How does a small protein grip a surface where greasy side chains lie among β-strand backbone groups that need hydrogen-bond partners? That was the problem posed by this site on a bacterial ABC transporter domain-containing protein. All structures and binding effects described here were predicted by computer, and none was measured in a laboratory.

Target sequence: MTVEENLLMGAYQRDSRQAAETLAEVYGYFPILTERTRQLAGSLSGGQQQMVAIGRALMSGPQLLLLDEPSLGLAPLVVRDIASIIRRIHARGVSVILVEQNARMALRLSHRAYVMETGRVALSGTGEELLNNAQVQRSYLGL

Starting 63-residue minibinder: MKKKYDIEIPLPKKKGKKKILKPRPIKKENLTEEELIEIAIEFLKEKFGEENIDAESIRKPFQ

In silico complex, binder last:
């Protein structure tokens, strides 16, 4: 299945006009995919495959996007790109729930954060508050 | 009201293998913060096992 075929699968419940409009928006979030629309998605880099997965989810027109460790196994520059895209998605009115082990990325993106240990919330606050918290810095940010 | 919620879970080290974990789109108008929290709890229970998630600590982190 090509990149574009993969994206369009996310819009299977929508009419063709809605799908076309949203597809254009998705390519706006992920310009690198516009060069690869007919490429097999399985041949993409891991970061590009993650972009396709996020784009496919956006094709349904959601109010909320749950992202399960989107930075997993990705190089730092790719993580930065994913973080930037998440900010843009949220700025356009899509709520985001982010589950992440990459504490720095997650806290820099967060408006409200919960640090969990063994299934319990150990700390909560704004992303900024937790980035400046001494316990978080020592335990999760390597400071 | 649109909020990002960030839940960080300290997990065992992984080997750096690349895996694509599926984003989940949710189509629901006028989601409240309480509803967002319940969605996050259900996902965490699914990911880590219901017996391993203290839902009340997430609902009421100051109690």
């Amino acid at each position: 299945m090509t990149v574009e075929e993969n994206l369009l699968m996310g819009a299977y419940q929508r009419d063709s006009r809605q799908a076309a409009e949203t597809l254009a928006e998705v390519y706006g979030y992920f310009p690198i995919l516009t060069e690869r629309t007919r490429q097999l998605a399985g041949s993409l880099s891991g970061g590009q495959q993650q972009m396709v997965a996020i784009g496919r989810a956006l094709m349904s027109g959601p109010q909320l996007l749950l992202l399960d460790e989107p930075s997993l196994g990705l190089a730092p520059l790719v993580v930065r790109d994913i973080a930037s895209i998440i900010r843009r998605i949220h700025a356009r009115g899509v709520s985001v729930i982010l589950v992440e082990q990459n504490a720095r990325m997650a806290l820099r993106l967060s408006h409200r954060a919960y640090v969990m240990e063994t299934g319990r919330v150990a700390l909560s606050g704004t992303g900024e508050e937790l980035l400046n918290n001494a316990q978080v810095q020592r335990s999760y940010l390597g400071l | 009201m649109k909020k990002k919620y960030d839940i960080e879970i300290p997990l065992p080290k992984k080997k750096g293998k690349k895996k694509i974990l599926k984003p989940r789109p949710i189509k629901k108008e006028n989601l409240t913060e309480e509803e967002l929290i319940e969605i996050a709890i259900e996902f965490l229970k699914e990911k880590f096992g219901e017996e391993n998630i203290d839902a009340e600590s997430i609902r009421k982190p100051f109690q």

Each round mutated the parent, meaning the best design so far. Mutated residues belong to the binder, and the partners they touched belong to the target.

Round 1 tried Lys4→Glu/Arg24→Lys/Ser57→Glu. Lys4 had grazed target Val96 and Arg112, Arg24 had paired backbones with Leu66, and Ser57 had touched Arg120 and hydrogen-bonded to Val121. Predicted binding was about the same, so the parent stayed. Glu4 remained peripheral and Glu57 lost the Val121 bond, while Lys24 preserved both charge and pairing.

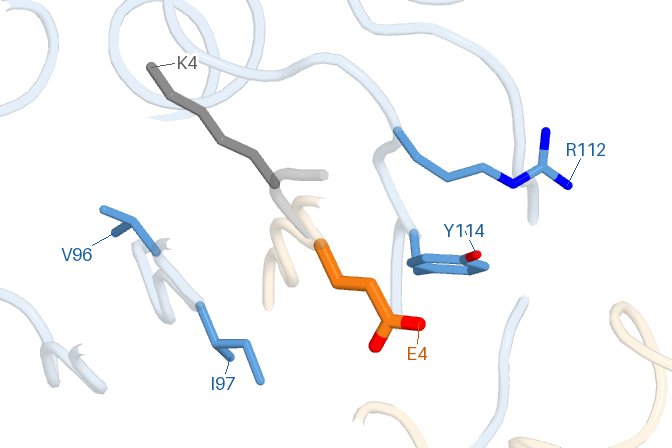
Lys4→Glu near target Val96, Ile97, Arg112 and Tyr114, with the old side chain gray, the new one orange and target residues blue. Each close-up shows one of several predicted models, with close polar atoms joined by dashes; the text counts only contacts that most of the models share.

In round 2, Glu8→Arg/Leu31→Met/Ile58→Met changed a loosely engaged glutamate, a leucine against target Leu64 and an isoleucine against Met116 and Val121. The variant tied in silico and was set aside. Both methionines kept the old contacts. The pose shifted and Arg8 reached Leu98, Ala106 and Ser110, gains perhaps offset by losses elsewhere.

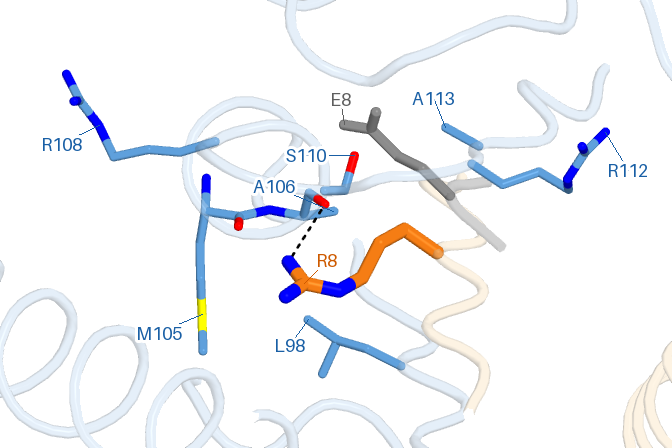
Glu8→Arg among target Leu98, Ala106, Ser110 and Ala113.

Round 3 made Ile7→Phe in the binder's first strand, where isoleucine had skimmed target Leu98, Glu100, Tyr114 and Met116. The modelled interaction got stronger, and this became the parent. Phe7 only brushed Val99, so although a larger hydrophobic group plausibly suited this surface, the contacts did not explain the gain.

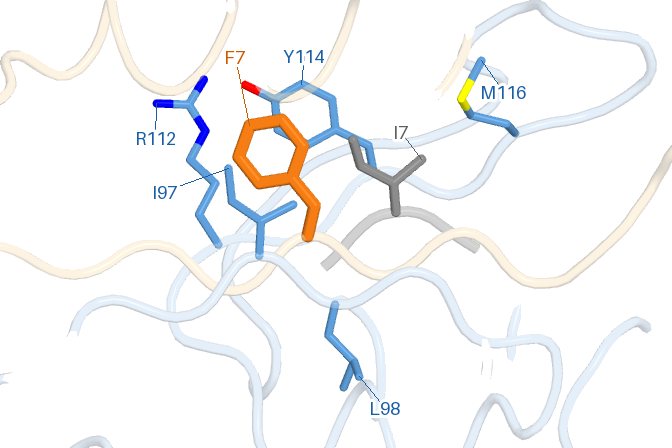
Ile7→Phe with target Ile97, Leu98, Tyr114 and Met116.

Round 4 tested Arg24→Leu in the second strand, where arginine lay against target Leu66 and paired with its backbone. Predicted binding was far weaker, and arginine stayed. Leu24 kept the hydrogen bond but lost the packing, little to account for such a drop. Since lysine had been tolerated, a long, charged side chain may have mattered.

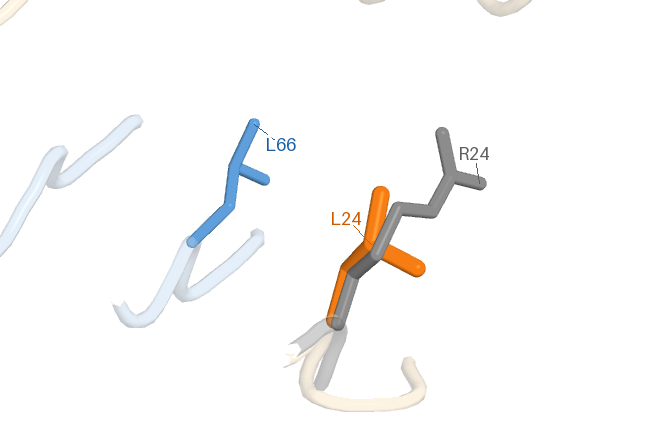
Arg24→Leu beside target Leu66.

Round 5 combined Lys4→Phe/Tyr5→Phe/Arg24→Lys. Lys4 had no stable partner, Tyr5 grazed target Ile97, and Arg24 still held Leu66. The trio outperformed the parent in silico and was carried forward. Phe4 settled against Val96, Leu98, Leu109 and Ser110 and paired backbones with Arg112, Phe5 paired with Leu98, and Lys24 kept Leu66. Burying a ring probably helped seat the strand, though no mutation was isolated.

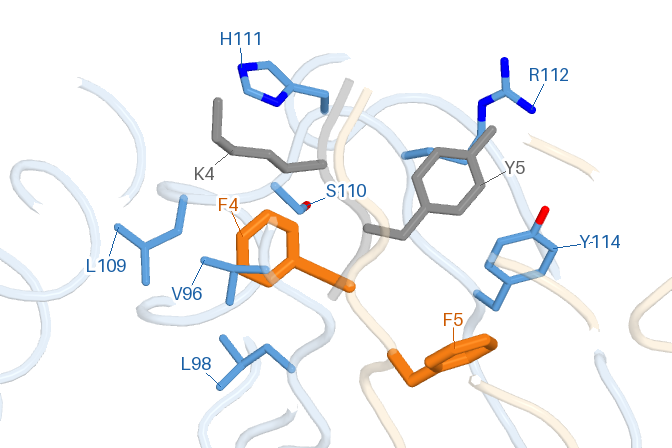
Lys4→Phe/Tyr5→Phe with target Val96, Leu98, Leu109 and Arg112.

Round 6 brought Ile9→Ser/Lys19→Thr/Ser57→Leu. Ile9 had rested on target Gln101, Lys19 had brushed Asp68, and Ser57 had engaged Arg120 and Val121. The modelled interaction got much weaker, and the set was dropped. Ser9 lost steady contact, Thr19 stayed marginal, and Leu57 touched Val121 without a hydroxyl to bond to it. Either loss could have contributed.

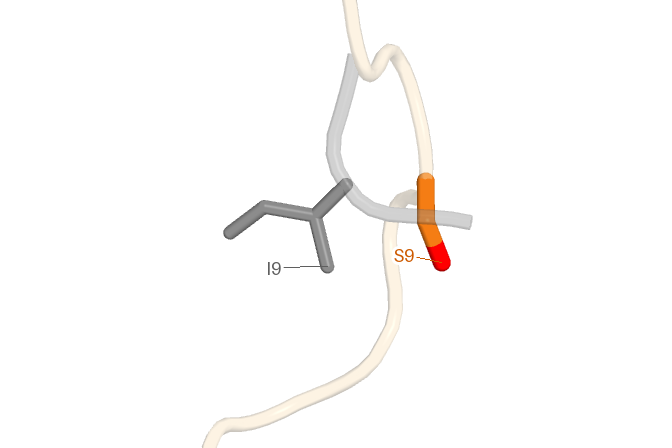
Ile9→Ser, with no target residue near enough to draw.

Round 7, Phe4→Lys/Phe5→Lys/Ile26→Phe, altered both residues holding target Leu98, plus an isoleucine against Leu64. It underperformed badly in silico and was discarded. All three positions kept their backbone bonds, but Lys4 lost Leu98 and Ser110, and binder Phe7 left Val99. Two positive charges likely fitted this greasy stretch poorly.

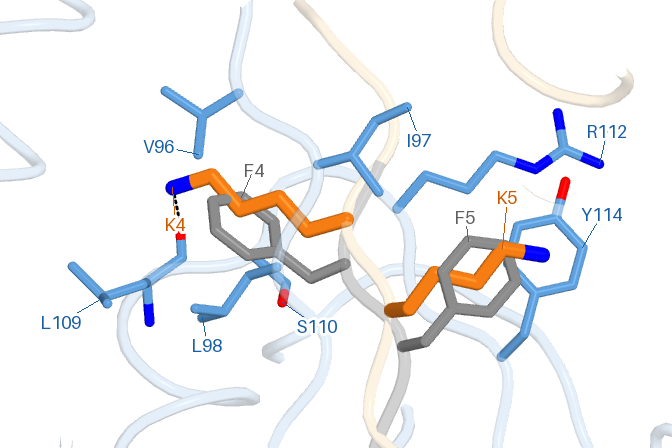
Phe4→Lys/Phe5→Lys near target Val96, Leu98, Leu109 and Tyr114.

Round 8 introduced Glu8→Ile, where glutamate had only skirted target Met116. Predicted binding hardly moved, leaving the parent in place. Ile8 met Ala103, Leu107 and Val115 and formed backbone bonds with Tyr114 and Met116, so extra contacts alone did not guarantee a gain.

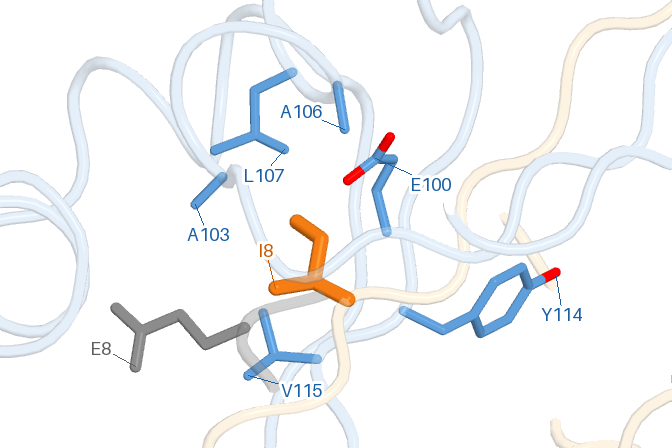
Glu8→Ile among target Ala103, Leu107, Tyr114 and Val115.

In round 9 came Pro10→Val/Glu33→His/Leu36→Tyr. Pro10 had no regular partner, Glu33 grazed target Arg112, and Leu36 leaned on Leu64. The modelled interaction weakened, and the parent was retained. Val10 paired with Tyr114 and Met116, His33 disengaged, and Tyr36 added Ile97 and a bond to Val96. Binder Phe4 lost Val96 and Leu98, suggesting that the strand had slipped.

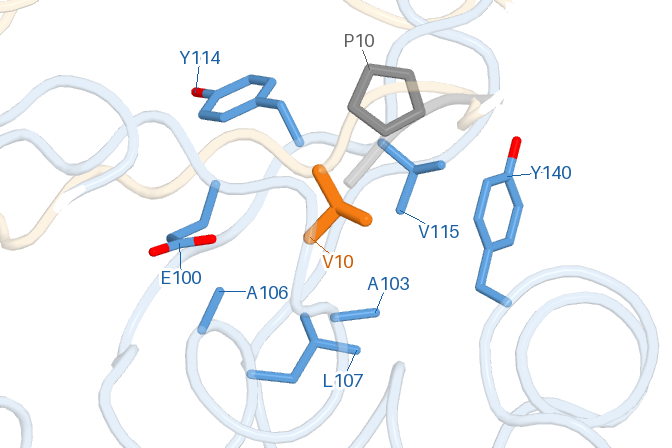
Pro10→Val near target Ala103, Leu107 and Tyr114.

Round 10 applied Ile20→Lys/Pro25→Leu/Lys28→Ser. Ile20 had touched target Glu69 and Leu72, Pro25 had nestled against Ala57 and Pro62, and Lys28's backbone had bonded to Gln63. Predicted binding was far weaker, and none was kept. The binder could not be placed reliably, leaving no contacts to interpret.

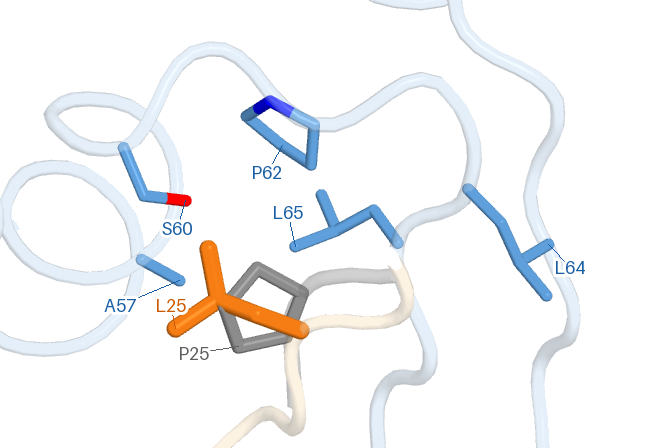
Pro25→Leu with target Ala57, Ser60 and Pro62.

Round 11 took Ile20→Lys alone, again replacing the contact with target Glu69 and Leu72. It matched the parent in silico and was not adopted. Lys20 hydrogen-bonded to target Gln50 and lay along Asp68 and Glu69, reasonable company for a cation. That pointed to Pro25→Leu, Lys28→Ser or the combination as the earlier problem.

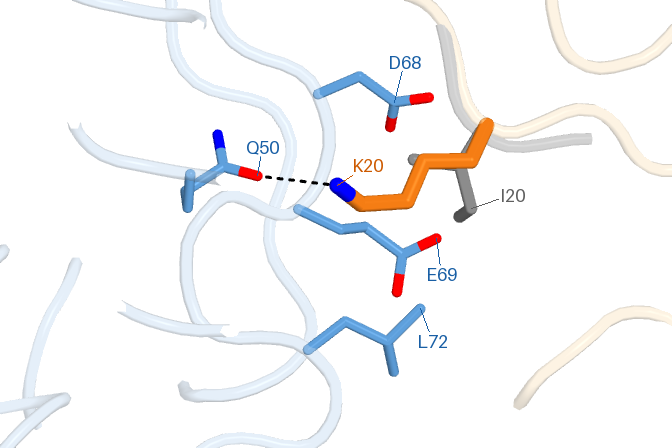
Ile20→Lys beside target Gln50, Asp68, Glu69 and Leu72.

Round 12 tried Asp6→Gln/Glu8→Ile/Leu11→Pro. Asp6 had touched target Ala106 and paired with Tyr114, Glu8 had skirted Met116, and Leu11 had no lasting contact. Predicted binding was stronger, giving a new parent. Gln6 reached Leu98 and hydrogen-bonded to Ser110 and the Leu107 backbone, Ile8 covered Ala103, Val115 and Tyr140, and Pro11 brushed Gln101. Because Ile8 alone had been neutral, the longer, uncharged Gln6 may have contributed, though Pro11 or cooperation could not be excluded.

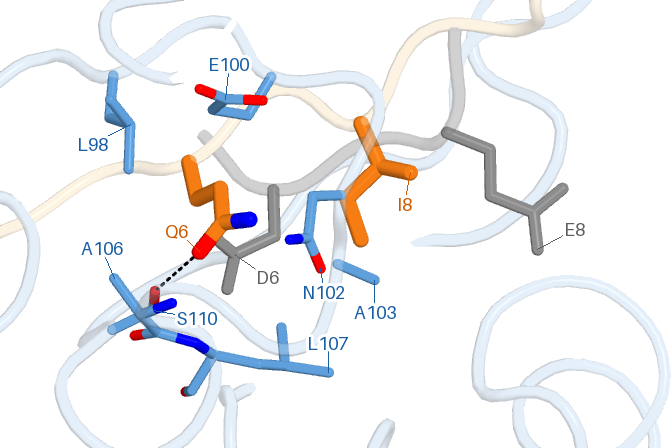
Asp6→Gln/Glu8→Ile with target Leu98, Ala103, Leu107 and Ser110.

Round 13 made Phe4→Lys, replacing a ring now surrounded by target Ile86, His90, Val96, Leu98, Ala106, Leu109 and Ser110. The variant underperformed in silico, so phenylalanine stayed. Lys4 merely grazed His90 and Val96, and neighboring hydrogen bonds disappeared. This single change supported the idea that the ring anchored the strand in a largely hydrophobic pocket.

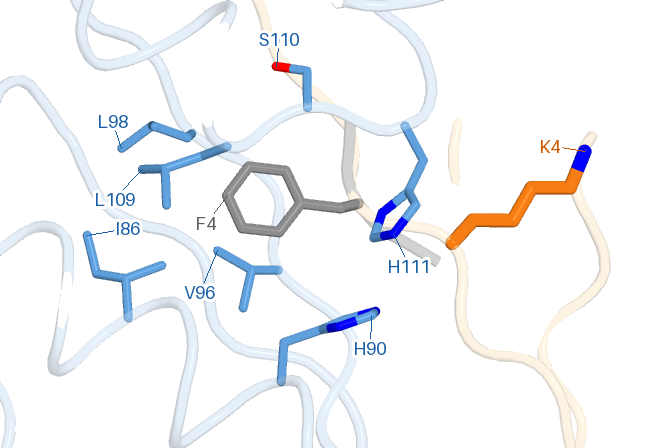
Phe4→Lys among target Ile86, His90, Val96 and Leu109.

Round 14 tested Pro23→Gly/Ile39→Ala/Leu44→Phe. Pro23 had covered target Ala53, Ile54 and Leu67, while in the binder's first helix Ile39 met Leu64 and Leu66, and Leu44 met Val99. The modelled interaction got much weaker, and the parent stood. In a shifted pose, Gly23 disengaged, Ala39 made only glancing contact, and Phe44 kept Val99. Lost hydrophobic bulk and a floppier loop were plausible causes.

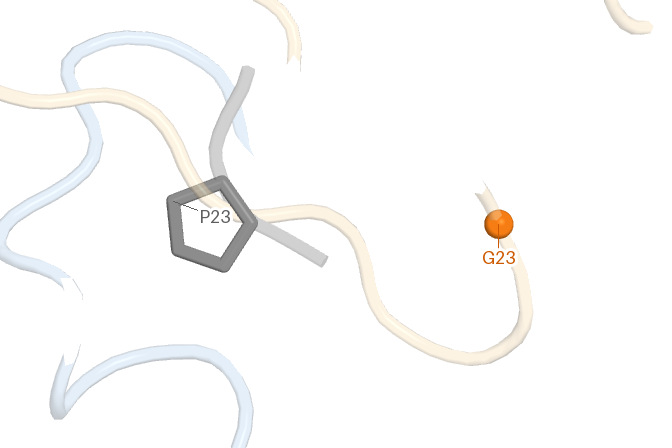
Pro23→Gly, with no target residue within drawing distance.

Round 15 examined Pro10→Asn at a loop position lightly touching target Gln101 and Met116. Predicted binding was essentially unchanged, and proline remained. Asn10 only skimmed Met116, Glu117 and Tyr140, consistent with a peripheral role.

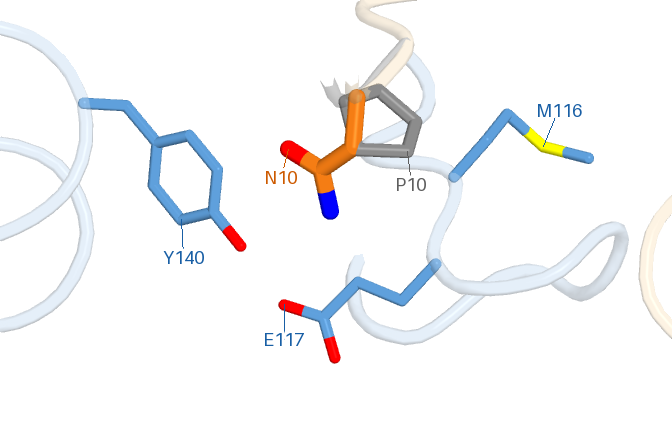
Pro10→Asn near target Met116, Glu117 and Tyr140.

Round 16 combined Phe4→Leu/Phe7→Ile/Glu29→Asp. Phe4 had filled its pocket, Phe7 had spanned target Ile97, Val99, Tyr114 and Met116, and Glu29 had touched Gln63. This set underperformed in silico and was left behind. Leu4 retained just Val96, Leu109 and Ser110, Ile7's packing shrank to Met116, and Asp29 scarcely reached Gln63. Smaller side chains apparently covered too little surface.

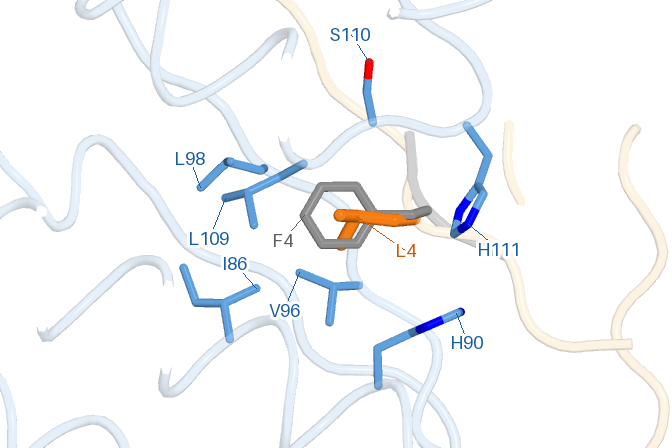
Phe4→Leu with target Ile86, Val96, Leu98 and Leu109.

Round 17 made Phe7→Leu/Pro25→Glu/Ile53→Val, changing the ring across target Val99 and Tyr114, the proline against target Ala57 and Pro62, and a light Gly119 contact. Predicted binding was much weaker, and the variant was dropped. No trustworthy pose emerged. Both rounds that replaced Pro25 ended this way, which implicated it without isolating it.

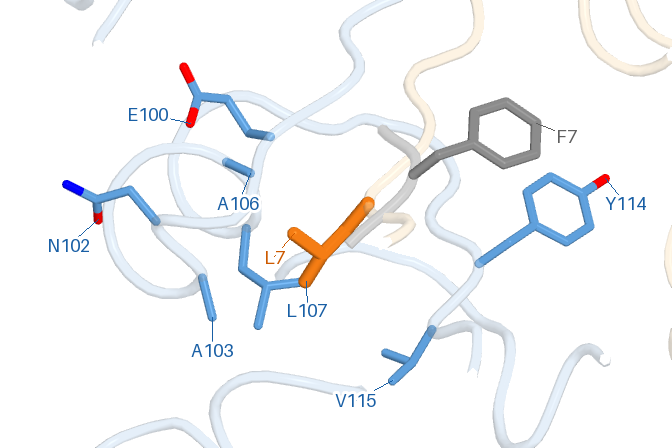
Phe7→Leu near target Glu100, Ala106 and Tyr114.

Round 18 tested Phe7→Glu, where the ring covered target Ile97, Val99, Tyr114 and Met116 and the backbone paired with Leu98 and Glu100. The modelled interaction got far weaker, so Phe7 stayed. Glu7 made only a backbone bond to Tyr114, and binder Lys3 lost its bonds to Ser95 and Val96. The cost of burying a carboxylate probably displaced the strand.

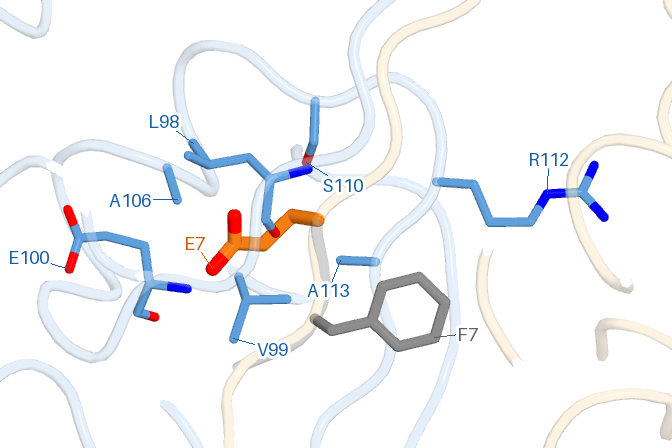
Phe7→Glu with target Leu98, Val99 and Glu100.

The best design came from round 12 and far outperformed the start in silico, carrying Lys4→Phe/Tyr5→Phe/Asp6→Gln/Ile7→Phe/Glu8→Ile/Leu11→Pro/Arg24→Lys.

Its sequence: MKKFFQFIIPPPKKKGKKKILKPKPIKKENLTEEELIEIAIEFLKEKFGEENIDAESIRKPFQ

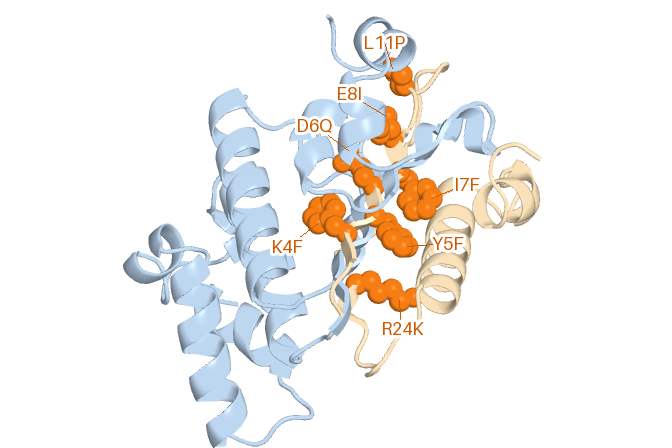
The whole final complex, with the target pale blue, the binder pale orange and side chains that differ from the start as orange spheres.

The predictions favored a binder whose first strand paired with the target's backbone and carried phenylalanines at positions 4 and 7, one in the pocket around target Val96 and Leu109, the other across Ile97, Val99, Tyr114 and Met116. A neutral hydrogen-bonding residue at binder position 6 and a branched hydrophobe at 8 were favored as part of a combination. Further along the binder, the preferred designs kept Pro23 and Pro25, arginine or lysine at 24, hydrophobic Ile9 and Ile39, and the hydroxyl of Ser57, though most of that evidence came from grouped mutations. Positions 10 and 20 tolerated polar replacements. The predictions argued most directly against lysine at 4, glutamate at 7 and leucine at 24, and more tentatively against shrinking the two aromatic anchors or replacing Pro23 or Pro25.